Student: How does a binder grip a site that combines exposed strand backbone, hydrophobic side chains and many charges? The target is a small nuclear ribonucleoprotein Prp3 C-terminal domain-containing protein from Entamoeba, and the binder is a nanobody.

Target sequence: MARKEMELRRQEHERENHERMKTPSEKKRIKKEKNDKIIESQGIFMVGFKFTSIDEKMINKCRHKSKELFMKGVILYTDYKGLIIVEGTQKSIIKFERMITKENQKIGENKFIKLWEGKRQRFSFNSLTSERYVEEKSVIEILQLKQLEFLWKIS

Starting nanobody: DVQLVESGGGLVQPGGSLRLSCAASGFTFSDYIMSWFRQAPGKEREFIGAIPPDGGDTYYAVSEKGRFTISRDNSKNTLYLQMNSLRPEDTAVYYCAALEPGSGISPIDDVDYWGQGTLVTVSS

In silico complex, binder last:
């Protein structure tokens, strides 16, 4: 009786210590594994946000958030039109949208406007990058390589 | 002669469902991105959803919030739109559209072919 109770307490204490001692790198790896399993079972979700201008601070927030959420994507823009495209789990999409909503509230206007959602069988992009072009034709040509140029056209 | 002919529109009560069809002829349907647009009285034509040639991917305007389902049958050259939980604000003329990948830069002007539309009226 006493020996069995001590063994149960020891096992619980060891489990609690293990959870407490996980490094940030181990926690991130576990989250990535869970994210990858969800992608395999539920597929890939995509969302597009339109904007007319974007600054480096916002680009960096998007890049950091996408990395945190294990998302992929691209920011494509000219001097007068741009599109943020991100891909991930449905949960990651919702969290990214919340960041966009918060940034719009800080600015006091709907600067970044969600226009469409997609369901995908494969990732189209790598880790989120930003790419500035002088002409929309250049943006369309980049997207044509992935057969996604229609997403810019409907934006 | 290219034709896109929409059908299945009509009068429906709020909360009801309709299935629209678009029969295509005169072009290679399987090479085109097929899309639905709608236009309410006094408003601009707006995007509803698109389905690329392979049919594995789908895209929807944010306003739909999962109420509509786009699909295609390349063997029948037919595009479909299943509309559920219909609301009065869904009242519009619904247009079938075909887009060839790589054309133009204007969303409306870059549609290669438009249907003539089918009217959907959601009213009690």
């Amino acid at each position: 009786m006493a020996r069995k109770e001590m063994e149960l307490r020891r096992q619980e204490h060891e489990r609690e210590n293990h959870e407490r001692m996980k490094t940030p790198s181990e926690k991130k790896r576990i989250k990535k594994e869970k994210n990858d399993k969800i992608i395999e079972s539920q597929g890939i979700f995509m969302v597009g946000f339109k904007f007319t201008s974007i600054d480096e601070k916002m680009i960096n927030k998007c890049r950091h958030k996408s990395k945190e959420l294990f998302m992929k994507g691209v920011i494509l823009y000219t001097d007068y039109k741009g599109l943020i495209i991100v891909e991930g789990t449905q949960k990651s999409i919702i969290k990214f949208e919340r960041m966009i909503t918060k940034e719009n509230q800080k600015i006091g206007e709907n600067k970044f406007i969600k226009l469409w959602e997609g369901k995908r069988q494969r990732f189209s992009f790598n880790s989120l990058t930003s790419e500035r072009y002088v002409e929309e034709k250049s943006v369309i040509e980049i997207l044509q390589l992935k057969q996604l140029e229609f997403l810019w056209k409907i934006s | 002669d290219v034709q896109l002919v929409e059908s299945g529109g009509g009068l429906v009560q709020p909360g009801g469902s309709l299935r629209l069809s678009c029969a295509a002829s005169g072009f290679t349907f399987s090479d085109y991105i097929m899309s639905w647009f709608r236009q309410a009285p006094g408003k601009e034509r707006e995007f509803i959803g698109a389905i690329p040639p392979d049919g594995g991917d789908t895209y929807y305007a944010v306003s739909e919030k999962g109420r509509f389902t786009i699909s295609r049958d390349n063997s029948k050259n037919t595009l479909y739109l299943q509309m559920n939980s219909l609301r009065p604000e869904d009242t519009a003329v619904y247009y079938c559209a075909a887009l060839e990948p790589g054309s133009g830069i204007s969303p409306i002007d870059d549609v290669d072919y438009w249907g003539q539309g089918t009217l959907v009226t959601v009213s009690s």

Tutor: It has to cover the nonpolar surface while finding partners for the polar groups it takes out of water. Every structure here is computed, and each effect on binding comes from a calculated interface score rather than an experiment. Numbering runs sequentially along each chain, not by an antibody scheme. Each variant is built on and compared with the template, the best design so far.

Student: What does T58->W do in the binder's CDR2?

Tutor: It leaves predicted binding about the same. T58 makes a backbone-to-backbone hydrogen bond with target K119. Tryptophan keeps that bond and also lies against target F45, E117, G118 and K119, but the added contact brings no clear benefit, so the template keeps threonine.

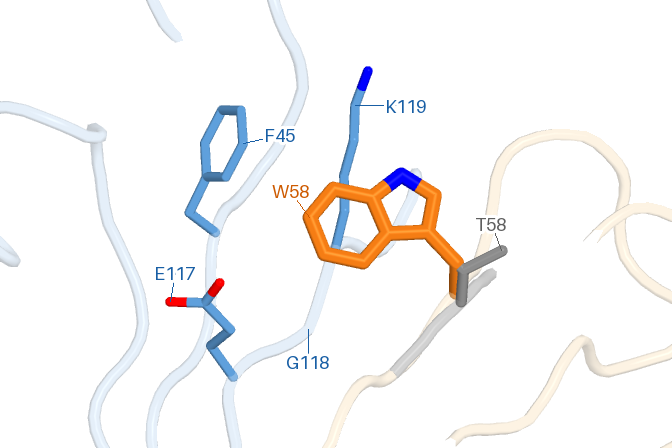
T58->W beside target F45, E117, G118 and K119, with the old side chain gray, the new one orange and target residues blue. Each close-up shows one of several predicted models, with close polar atoms joined by dashes; the text goes by what most predictions agree on, which may be fewer bonds.

Student: And G56->S together with T58->L, in the same loop?

Tutor: The pair is disfavored by the calculation and is dropped. G56 only grazes target K119 and Q121, whereas serine rests against Q121 and hydrogen-bonds to it through its own backbone. L58 retains the backbone bond to K119. These contacts don't explain the decline, and neither substitution can be blamed alone.

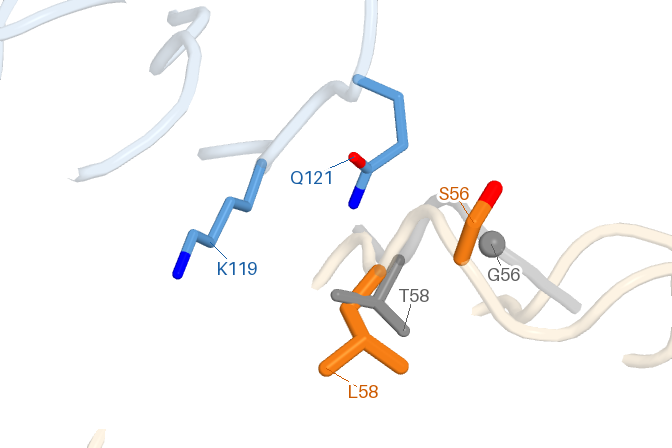
G56->S and T58->L with target K119 and Q121.

Student: What about T58->N with its CDR2 neighbor Y59->T?

Tutor: That variant is expected to be a far weaker binder. In the template, Y59 nestles among target W116, G118, R120, F150 and L151 and hydrogen-bonds to R120. The variant cannot be placed reliably, so its contacts are unknown. Losing the ring is a plausible cause, though N58 may contribute.

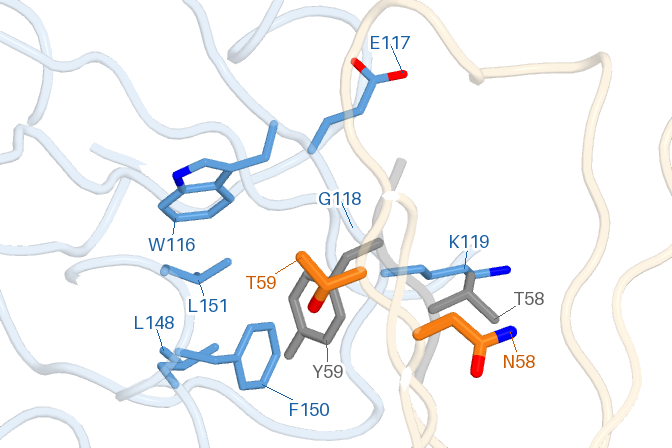
T58->N and Y59->T with target W116, E117, G118, K119, L148, F150 and L151.

Student: How does T58->V fare alone?

Tutor: It is predicted to destabilize the complex greatly, and no trustworthy pose shows whether the bond to target K119 survives. Valine replaces threonine's hydroxyl with a methyl, yet tryptophan also lacks that hydroxyl and is tolerated, so the cause is unclear.

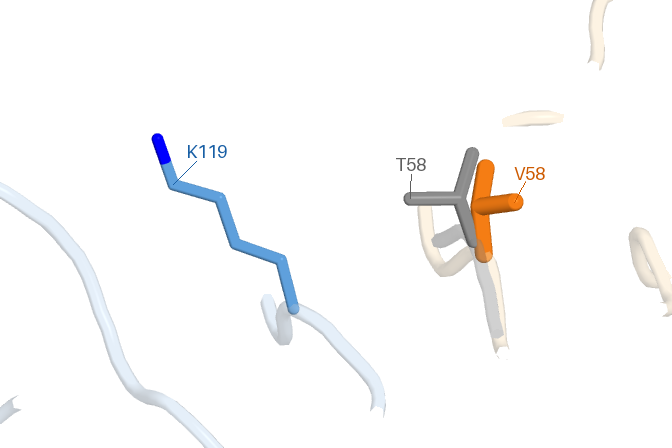
T58->V next to target K119.

Student: In CDR3, what happens with G104->R?

Tutor: The score is essentially unmoved, and glycine stays. The backbone of G104 hydrogen-bonds to target K153, while that of R104 bonds to target Q144, apparently an even trade.

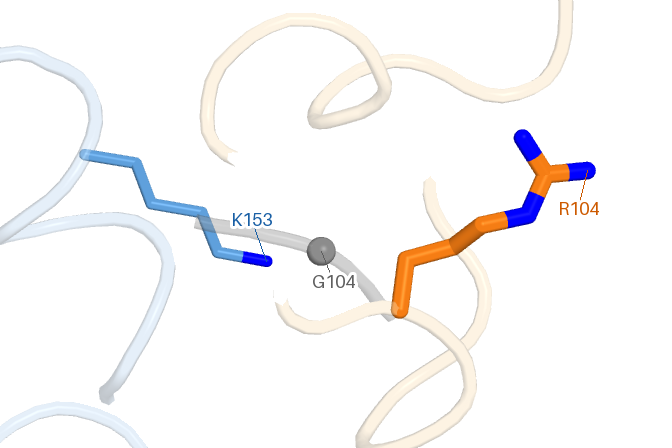
G104->R near target K153, with the old binder laid onto the new pose.

Student: And G102->N, nearby?

Tutor: The calculation has no real preference, so the template stands. G102 uses its backbone to hydrogen-bond with target Q144 and E149. Asparagine keeps only the E149 bond, which suggests that the link to Q144 is dispensable here.

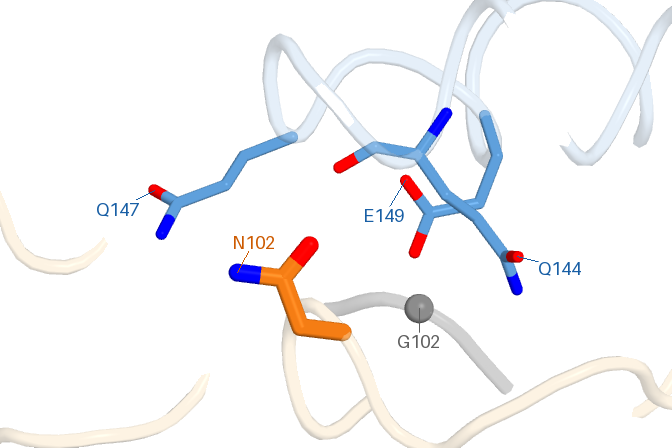
G102->N with target Q144, Q147 and E149, the old binder superimposed on the new pose.

Student: Back in CDR2, what does Y59->R do?

Tutor: It is far inferior by the score. Tyrosine spans target strand residue W116 and helix residues F150 and L151, whereas the arginine variant has no dependable pose. A flexible, positive side chain probably suits neither that hydrophobic patch nor the adjacent target R120.

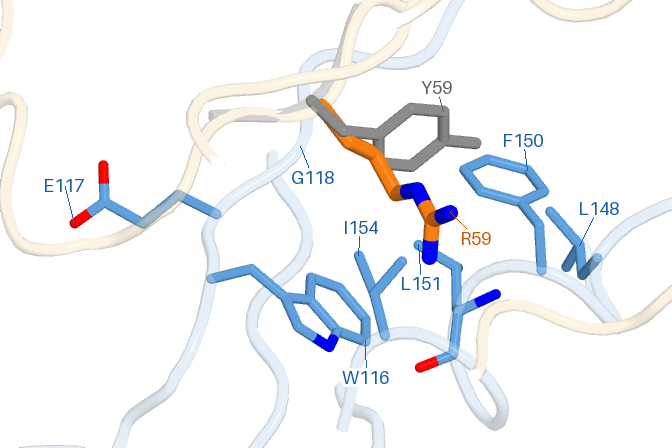
Y59->R laid onto the earlier design's pose, among target W116, E117, G118, L148, F150, L151 and I154.

Student: Suppose G56->E in CDR2 comes with S106->L in CDR3?

Tutor: Binding is expected to stay much the same, and neither is carried forward. Glutamate leans on target Q121, which glycine only brushes. Binder position 106 has no consistent target contact as either serine or leucine.

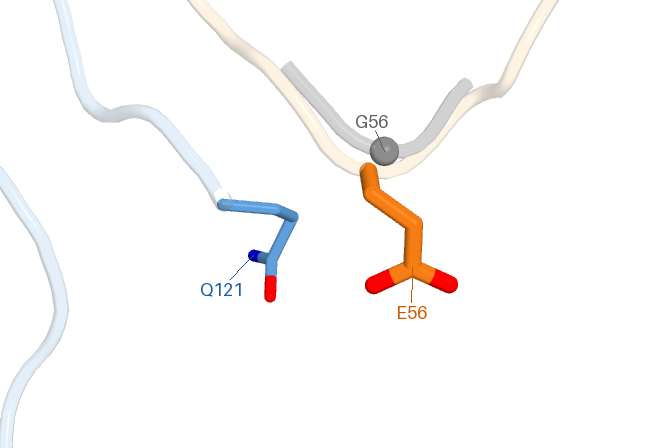
G56->E beside target Q121.

Student: What about I105->G with V111->L, both in CDR3?

Tutor: Together they are predicted to strengthen binding greatly, and this variant becomes the template. I105 sits against target I140, while glycine merely skims I140 and Q144. Neither V111 nor L111 touches the target steadily, and binder D110 loses its contact with target K153. The contacts don't account for the gain. Glycine might let the loop settle into a better shape, but neither substitution is tested alone.

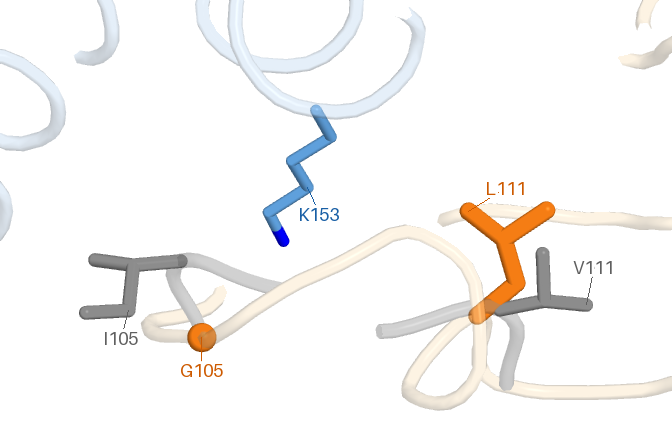
I105->G and V111->L with target K153, the old binder laid onto the new pose.

Student: How does L99->E in CDR3 compare with that template?

Tutor: It is about level by the score, so leucine remains. L99 lies against target F150. Glutamate instead contacts target K153 and forms a salt bridge with it, but also comes close to the negative target E149. Repulsion and lost hydrophobic contact may cancel the attraction.

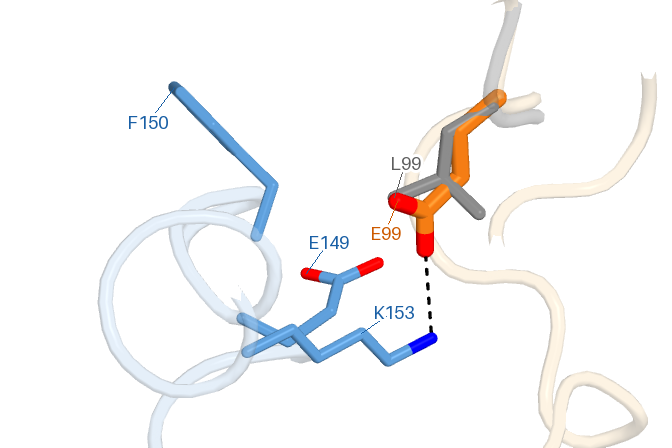
L99->E with target E149, F150 and K153.

Student: And E100->K, next door?

Tutor: This one is favored by the calculation and joins the template. Both side chains make only glancing contact with target E149, but reversing the charge plausibly turns repulsion into attraction, which needs no tight contact. Binder L111 also comes to rest against target K153.

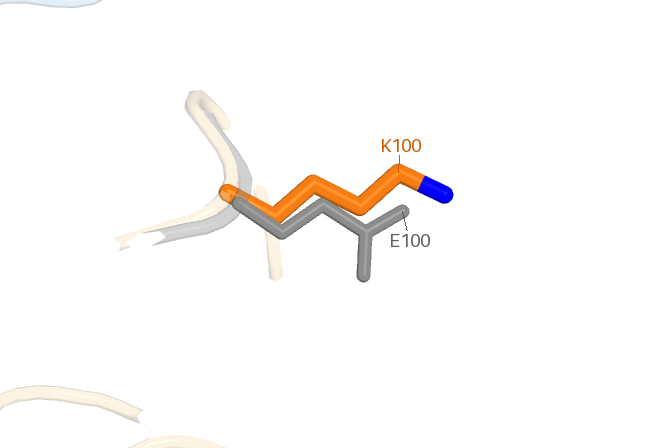
E100->K, with no target residue close enough to be drawn.

Student: What does D57->T do in CDR2?

Tutor: It is predicted to weaken binding sharply, so aspartate stays. D57 presses against target R120, forms a salt bridge with it and hydrogen-bonds to the backbone of target Q121. Neutral threonine scarcely reaches K119 and R120, and the backbone bond from binder G56 to Q121 goes too. The lost charge pairing is a likely cause.

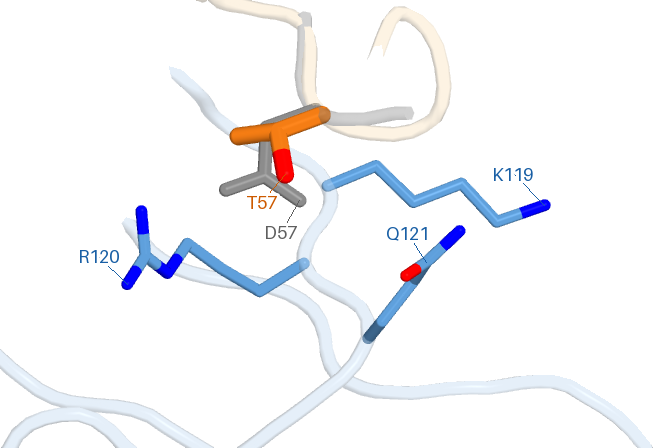
D57->T with target K119, R120 and Q121.

Student: What about L99->V in CDR3?

Tutor: The variant is expected to be a weaker binder and is set aside. Leucine reaches target F150, while the shorter valine hardly meets F150 or K153. Glutamate also gives up F150, but it gains a salt bridge, and valine seems to offer no such compensation.

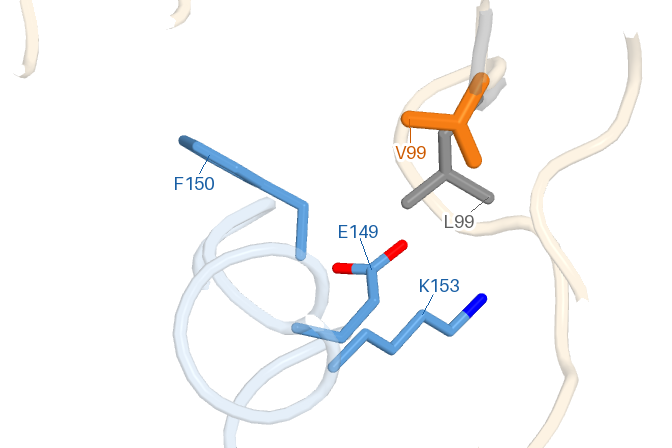
L99->V near target E149, F150 and K153.

Student: And Y59->F in CDR2 with K100->I in CDR3?

Tutor: That combination is inferior by the score, and the template is unchanged. Phenylalanine keeps tyrosine's neighbors and adds target M46 and L148, but has no hydroxyl to bond with R120. I100 still grazes target E149, now without a positive charge. Elsewhere, binder F37 gains contact with target I154, while binder P101, S103 and L111 lose their links to target Q147, Q144 and K153, respectively. The missing hydroxyl, the missing charge or both could be responsible.

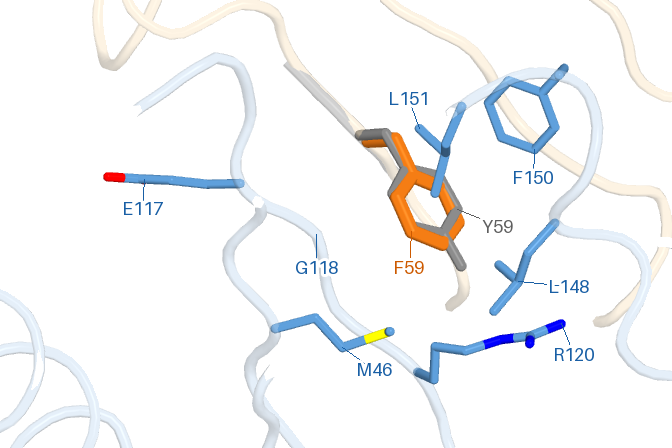
Y59->F among target M46, E117, G118, R120, L148, F150 and L151.

Student: How does D57->E fare in CDR2?

Tutor: The predicted stability of the complex hardly changes, and aspartate is retained. Glutamate preserves the contact and salt bridge with target R120, although the hydrogen bonds from binder positions 56 and 57 to target Q121 disappear. Set beside threonine, this suggests that the negative charge matters more than those bonds.

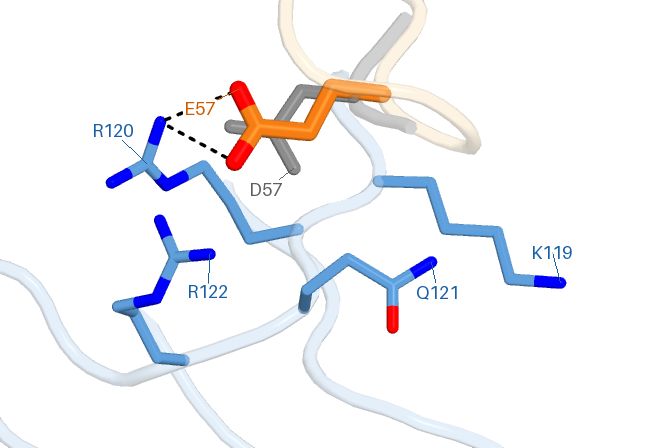
D57->E with target K119, R120, Q121 and R122.

Student: What happens with P107->T in CDR3?

Tutor: It is predicted to stabilize the complex and enters the template. Proline and threonine alike only brush target K153, so the differences lie elsewhere. Binder L99 gains contact with K153 as L111 loses it, and the backbones of binder G102 and S103 gain hydrogen bonds to target Q144 and K153, respectively. Removing proline's ring may free the loop to fit the helical surface.

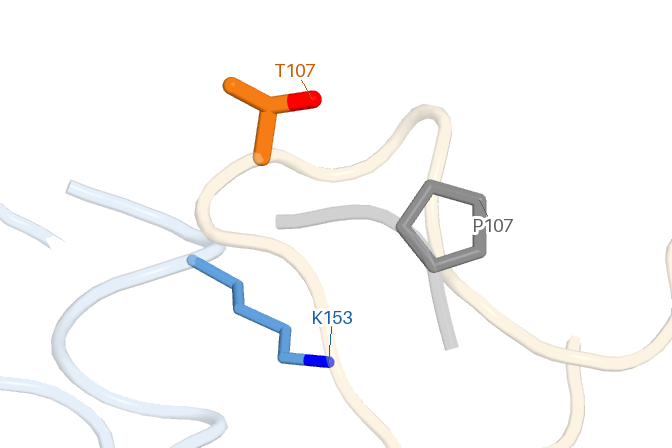
P107->T near target K153, with the old binder superimposed on the new pose.

Student: Which design is best overall?

Tutor: The one carrying E100->K, I105->G, P107->T and V111->L. It is expected to be a far stronger binder than the start, and its interface is modelled with confidence.

Final design: DVQLVESGGGLVQPGGSLRLSCAASGFTFSDYIMSWFRQAPGKEREFIGAIPPDGGDTYYAVSEKGRFTISRDNSKNTLYLQMNSLRPEDTAVYYCAALKPGSGGSTIDDLDYWGQGTLVTVSS

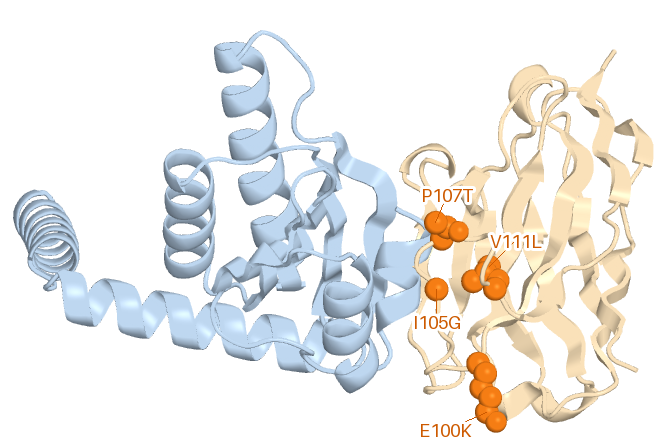
The whole final complex, with the target pale blue, the binder pale orange and side chains that differ from the start as orange spheres.

Student: So what does this target want from a binder?

Tutor: The predictions favor backbone pairing along the target strand, with binder T58, Y60 and V62 bonding to target K119, E117 and L115. Beside it, they favor an acidic side chain at binder 57 for target R120, and tyrosine at 59 to cover the hydrophobic patch and bond to R120. Nonpolar binder I33, A50 and L99 cover target F150, while binder F47 and I108 meet target I154.

In CDR3, they favor lysine at 100 near target E149, threonine at 107, and G105 with L111 as a pair, in a loop whose backbone hydrogen-bonds to target Q144, E149 and K153. They argue against threonine at 57, arginine at 59, and valine at 58 or 99. Extra contact alone, as with tryptophan at 58, need not improve predicted binding.